# A nanobody interface on a Methylobacteriaceae glutathione peroxidase

The target is a glutathione peroxidase from Methylobacteriaceae, possibly a single domain of it: MSDQLPDRLSVNPNSPFYDEAVLARGVGVRFKGVEKNNVEEYCVSEGWVRLSAGKTLDRAGNPMTVKLKGPVEPYFREAPEA

The starting binder is a 118-residue nanobody (VHH): QVQLQESGGGLVQAGGSLRLSCAASGTTSLIEFMGWYRQAPGKERELVAGITDDGRPVYADSVKSRFTISRDNAKNTVYLQMNSLKPEDTAVYYCAALTEEDTNFDYWGQGTQVTVSS

In silico complex, binder last:
Amino acid sequence: MSDQLPDRLSVNPNSPFYDEAVLARGVGVRFKGVEKNNVEEYCVSEGWVRLSAGKTLDRAGNPMTVKLKGPVEPYFREAPEA
Amino acid sequence: QVQLQESGGGLVQAGGSLRLSCAASGTTSLIEFMGWYRQAPGKERELVAGITDDGRPVYADSVKSRFTISRDNAKNTVYLQMNSLKPEDTAVYYCAALTEEDTNFDYWGQGTQVTVSS
Repeated sequence: MSDQLPDRLSVNPNSPFYDEAVLARGVGVRFKGVEKNNVEEYCVSEGWVRLSAGKTLDRAGNPMTVKLKGPVEPYFREAPEA
Repeated sequence: QVQLQESGGGLVQAGGSLRLSCAASGTTSLIEFMGWYRQAPGKERELVAGITDDGRPVYADSVKSRFTISRDNAKNTVYLQMNSLKPEDTAVYYCAALTEEDTNFDYWGQGTQVTVSS
């Protein structure tokens, strides 16, 4: 049972930072102390999040994201079927 | 809570131009992102253009080179210059803002209609 979140995590299966087992636990992210609930990717050590900006896709079919810089605190939510 | 006031919509012939404005008020929080979304009949709302607090614009591919987003920090206002308008640009355009206090894009303007006739 892992109680630690990775430094960097992406929900995009095409990313090298995708981790299905971690994501299945339910991951929340606080950015500057406020939960953001549309996070595509975060990095704690570099201090940023990438937020999904709606359903708009780029030419590769990936969601358009907005990168915001600041303190990042990921955490595990309760199990999804709780 | 943030309040957003759009203006500048209307009816225009294809090939014409419009300039949309969105003024943000009711907050002293940093606005991390301001942008324009649109929703055409039968389609989902889509991002058209936006600009972050570090000044980086983003554009949907369908409007790139035709639309320009800009920001007037003195007025806390963003503008969308829309050139070479096409009937496919017909939609309700919504301003959206994300402050550092927001969990998601939950605040939208009332919307302004843009209608492009052929």

Residues are numbered sequentially along each chain, without an antibody numbering scheme. Nothing here is measured, since the structures and all changes in binding come from computation.

The site combines a polar target loop, containing K32, K36 and N37, with a hydrophobic strand surface that includes L51, V66 and L68. The binder's CDR3 runs along the loop, and its CDR1 reaches both the lysines and the strand surface. Binder framework residues Y37 and L47 rest against target A53, with L47 also meeting target M64, while binder D61 forms a salt bridge with target R59. Each mutant is built on, and compared with, the best design so far, called the current lead. At first this is the starting nanobody.

## Around the strand surface

The edit L98D, in CDR3, gives a predicted loss. The original leucine makes only glancing contact with target K36, L51 and L68, and the mutant has no reliable binding pose. Aspartate could in principle pair with the lysine, but placing a charge beside the target's leucines probably costs more than such a pairing returns.

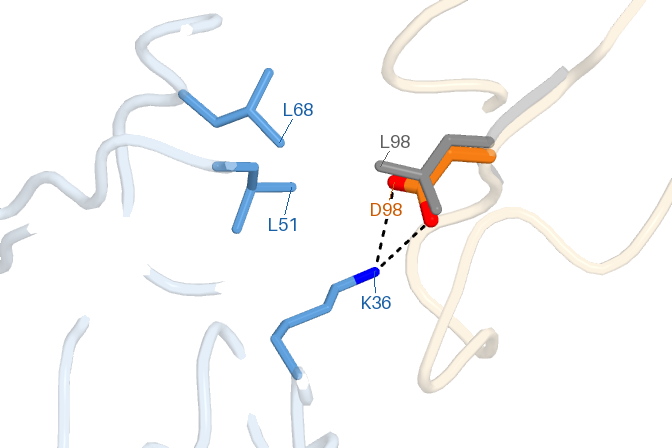
L98D is shown near target K36, L51 and L68, with the old side chain in gray, the new one in orange and the target's residues in blue. Throughout, dashed lines are the polar contacts of just the one model drawn; the text counts only contacts that most of the models share.

Combining F33I, Y59V, L98D and T103I produces a large predicted loss. In the current lead, binder F33 lies against target V66, Y59 grazes target M64, and T103 shares a backbone hydrogen bond with target N37. The mutant cannot be placed with confidence. It includes the already unfavorable L98D and also removes aromatic rings, so the damage cannot be assigned to one edit.

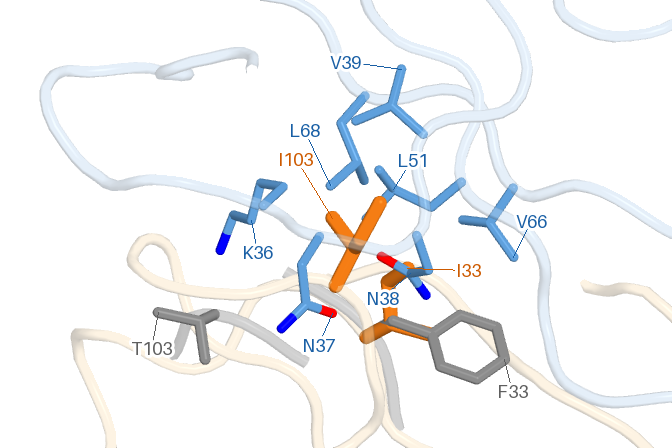
T103I and F33I are laid onto the earlier design's pose, near target K36, N37, V66 and L68.

For L30F, V58F, Y59W and T103D together, the predicted loss is also large. Binder L30 only brushes target K32, and binder V58 and Y59 only brush target M64. Larger rings might seem a way to fill out these light contacts, yet no dependable pose emerges. Crowding is one possible cause, and the new charge at binder position 103, whose backbone bonds to target N37, is another.

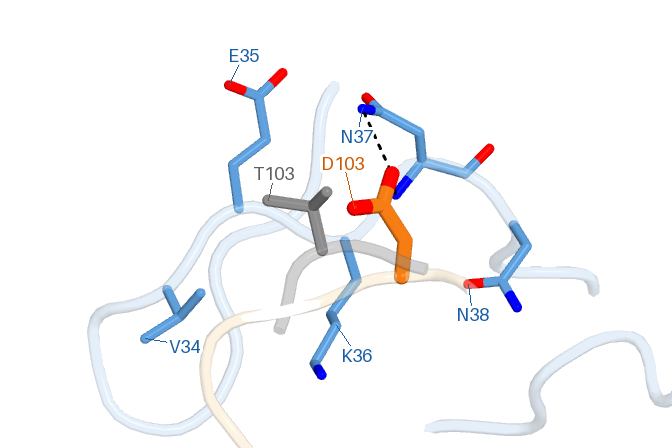
T103D is shown beside the target loop from V34 to N38.

F33H alone brings a large predicted loss. The phenylalanine covers target V66, whereas histidine leaves the binding pose uncertain. Histidine is flat and aromatic too, but it is smaller and much more polar, which likely makes it a poor partner for valine.

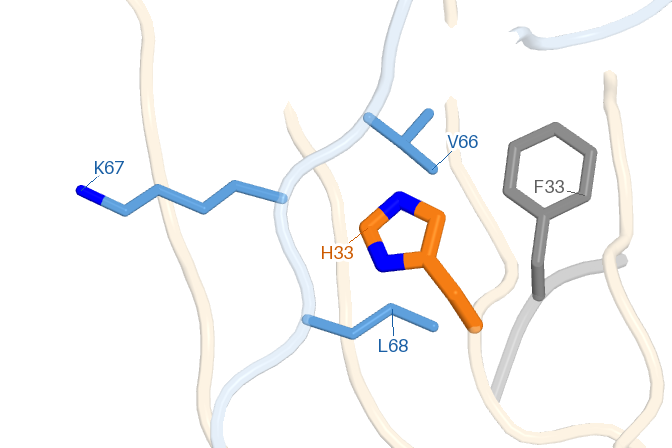
F33H is shown with target V66, K67 and L68.

## CDR1 and the flanks of CDR3

N104Q leaves predicted binding essentially unchanged. The binder's asparagine nestles against target N37 and N38 and hydrogen-bonds to them, while the longer glutamine keeps only a faint contact with N37. Since giving up these bonds makes little difference, they appear to contribute little net stability, as is common where water can replace a polar partner. The current lead keeps N104.

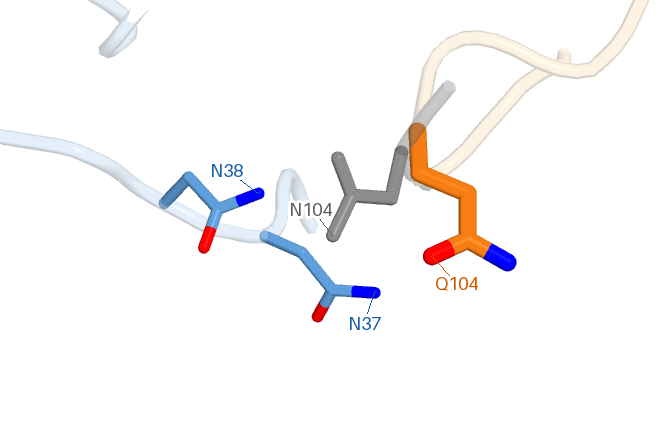
N104Q is shown with target N37 and N38.

With F33M, the model predicts a large loss. The contact between the binder's ring and target V66 gives way to a complex with no settled arrangement. Methionine is hydrophobic and similar in size to phenylalanine, so the position seems to need more than nonpolar bulk, perhaps a rigid, flat face.

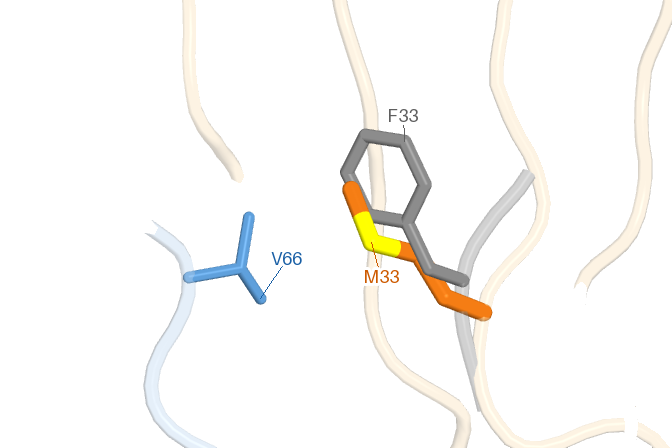
F33M is shown with target V66.

A large predicted loss follows E32P. Binder E32 forms salt bridges with target K32 and K36 and leans against target L68, but the proline mutant finds no convincing pose. Proline removes the negative charge, shortens the side chain and restricts the CDR1 backbone, and any of these could matter.

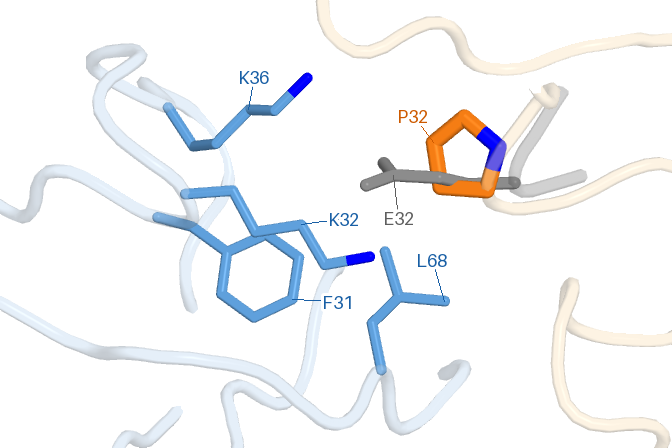
E32P is shown among target F31, K32, K36 and L68.

F105V makes no appreciable difference to predicted binding. The binder's phenylalanine just reaches target N38, S52 and A53, and valine makes no persistent contact with the target. This ring at the interface margin appears dispensable, although the edit offers no advantage and is not kept.

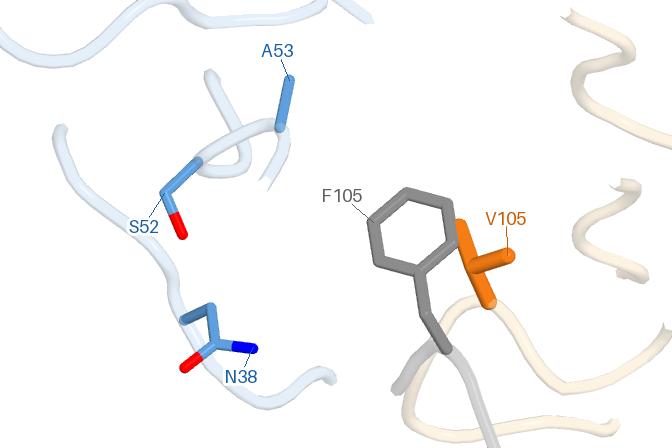
F105V is shown with target N38, S52 and A53.

T99S is likewise neutral in the prediction. Both threonine and serine hydrogen-bond to target K36 through the binder's main chain, so the bond does not depend on threonine's methyl group. The current lead retains T99.

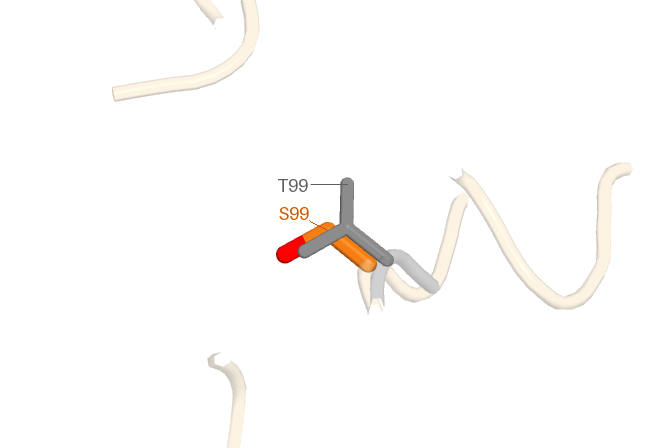
T99S is shown with no target residue close enough to be drawn.

## Binder positions 33 and 105 and their neighbors

The edit F33V results in a predicted loss, though a smaller one than with histidine or methionine. The ring's contact with target V66 is again replaced by an uncertain pose. Valine is nonpolar but probably too short to cover the same surface. The contacts do not explain why it fares better than methionine.

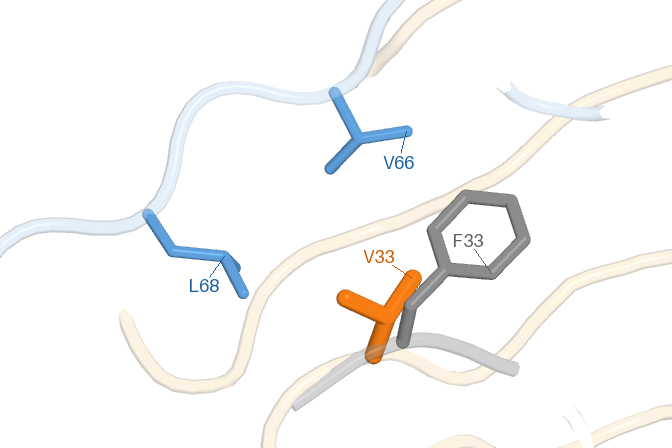
F33V is shown with target V66 and L68.

Making E32L, F33K, V58F and F105N at once leads to a large predicted loss. The binder gives up the acid that pairs with target K32 and K36, and gains a lysine where its ring met target V66. The other edits alter light contacts near target M64 and A53. No reliable pose remains. A more positive CDR1 plausibly suits this lysine-rich site poorly, but the individual effects cannot be separated.

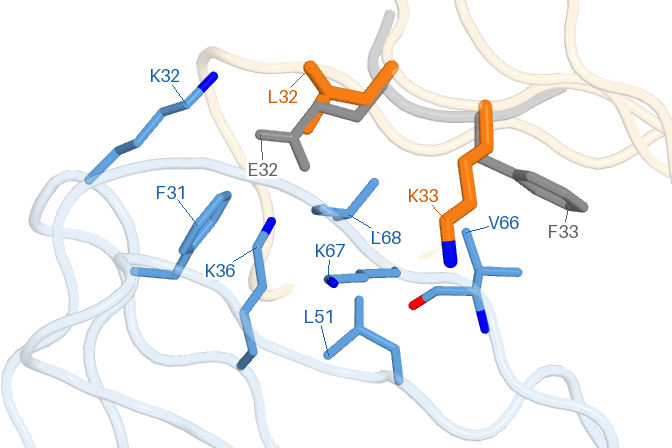
E32L and F33K are laid onto the earlier design's pose, near target K32, K36, V66 and L68.

On its own, F105D causes a large predicted loss. The binder's slight contact with target N38, S52 and A53 is replaced by a complex that cannot be modelled confidently. Because valine is tolerated here, the missing ring is unlikely to be the cause. More likely, the charge is poorly accommodated or disturbs the shape of CDR3.

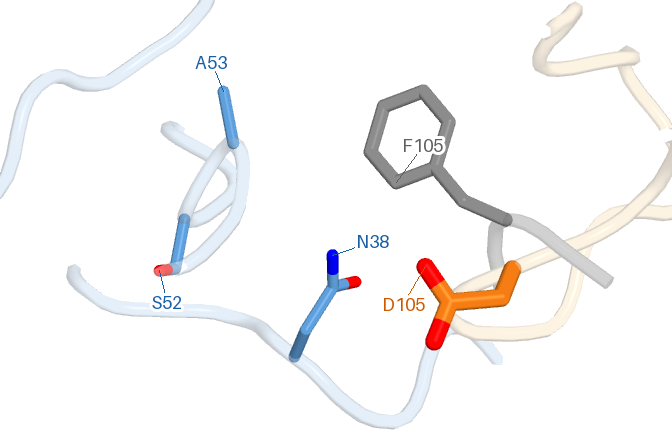
F105D is laid onto the earlier design's pose, beside target N38, S52 and A53.

The set F33L, T99I, D102R and N104F yields a large predicted loss. Before these edits, binder F33 covers target V66, the backbones of T99 and D102 bond to target K36, and N104 engages target N37 and N38. Afterwards the pose is unresolved. Arginine near K36 may be repelled, but losing the ring at binder position 33 is costly in the single mutants and could be enough here.

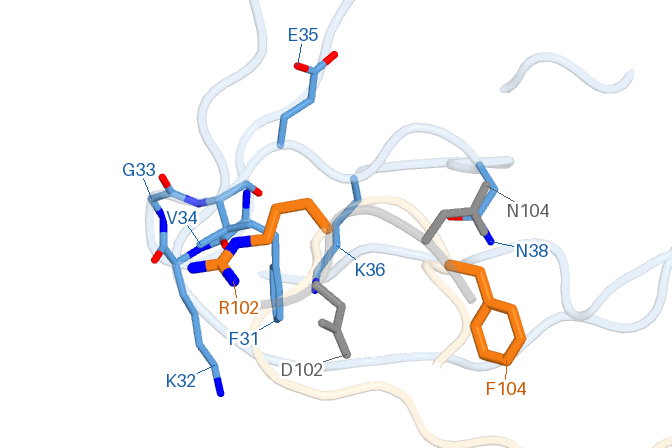
N104F and D102R are laid onto the earlier design's pose, near target K32, E35, K36 and N38.

## The middle of CDR3, with CDR1 and CDR2

D102S gives a predicted gain and becomes the current lead. Aspartate and serine make the same main-chain hydrogen bond to target K36, so the contacts do not explain the improvement. The aspartate forms no salt bridge with that lysine, and a small neutral residue may simply be easier to draw out of water or fit the loop better.

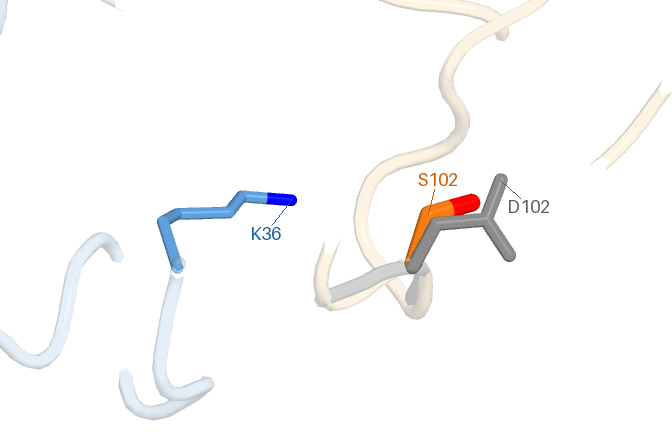
D102S is shown with target K36.

Adding T103S to this lead has no clear effect on predicted binding. The serine preserves the backbone-to-backbone hydrogen bond with target N37 and adds a bond to the backbone of target E35. Meanwhile, binder N104 loses its hydrogen bond to N37. The changes may offset each other, and the current lead still carries D102S alone.

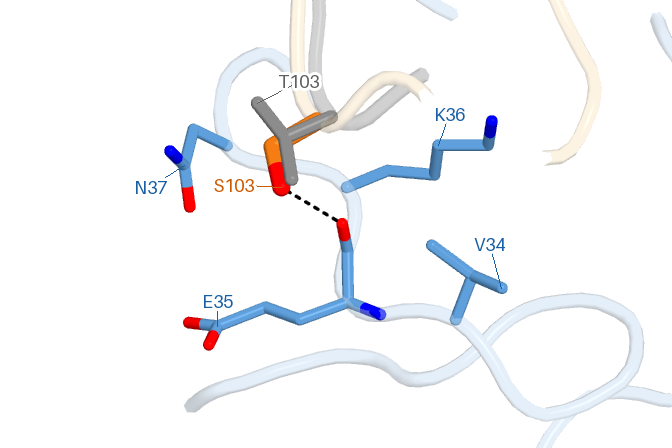
T103S is shown with target V34, E35, K36 and N37.

E32H, R56T, Y59I and T103V together amount to a predicted loss. Binder H32 lies against target F31 and L68 but lacks the glutamate's salt bridges to target K32 and K36. Binder R56 hydrogen-bonds to the backbone of target K67 and presses against the like-charged K69, whereas threonine makes no lasting contact. Binder I59 skims target M64 as the tyrosine does, and V103 keeps the backbone bond to target N37 while adding close contact with it.

Elsewhere, binder E100 trades its salt bridge with target K32 for a backbone bond to K36, and binder L47 loses contact with target A53. Weaker charge pairing is a reasonable explanation, though no edit is isolated.

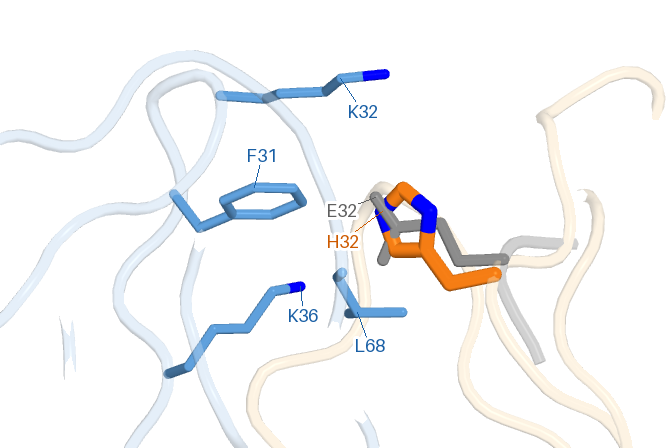
E32H is shown among target F31, K32, K36 and L68.

The combination F33Y, R56D, T103S and F105M delivers a predicted gain and becomes the current lead. Binder Y33 keeps a six-membered aromatic ring against target V66. Binder D56 gives up the arginine's bond to target K67 and only grazes K69, but it removes the meeting of like charges there. Binder S103 again bonds to the backbones of target E35 and N37, and M105 makes no sustained target contact.

Around these edits, binder T52 settles against target L68, binder V58 meets target V66, and binder E100 adds a backbone bond to target K36. Binder N104 lets go of target N38. Relief of repulsion and closer CDR2 packing may account for the gain, but no single edit can be credited, and T103S alone is neutral.

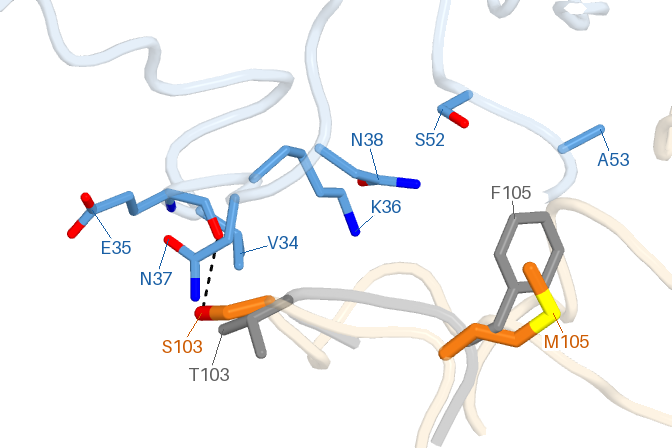
T103S and F105M are shown with target E35, N37, N38, S52 and A53.

## What the target wants from a binder

The best design overall carries F33Y, R56D, D102S, T103S and F105M. It represents a large predicted gain over the start, with an interface modelled at moderate confidence.

Its sequence is: QVQLQESGGGLVQAGGSLRLSCAASGTTSLIEYMGWYRQAPGKERELVAGITDDGDPVYADSVKSRFTISRDNAKNTVYLQMNSLKPEDTAVYYCAALTEESSNMDYWGQGTQVTVSS

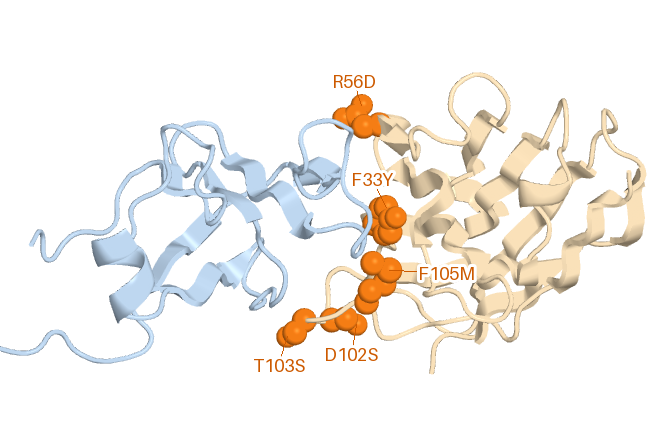
The whole final complex is shown with the target in pale blue, the binder in pale orange and the side chains that differ from the start as orange spheres.

Against the strand surface, the predictions favor phenylalanine or tyrosine at binder position 33, covering target V66. Binder V58 and T52 extend this packing across target V66 and L68, and leucine is preferred to aspartate at binder position 98. The framework residues Y37 and L47 hold the region around target A53, although alternatives there are untested.

At the polar loop, the predictions favor keeping binder E32 and E100 as acidic partners for the target's lysines. Much of CDR3 binds target K36 and N37 through its backbone, and small hydroxyl side chains suit it: serine at 102, and serine or threonine at 99 and 103. Binder position 104 accepts either amide, and 105 tolerates several nonpolar residues. Aspartate at binder position 56, near target K69, is supported only as part of a combination.

The modelled results argue against histidine or aliphatic residues at binder position 33, proline at 32, and aspartate at 98 or 105. Despite the target's many lysines, negative charge appears useful only where it has a positive partner to face.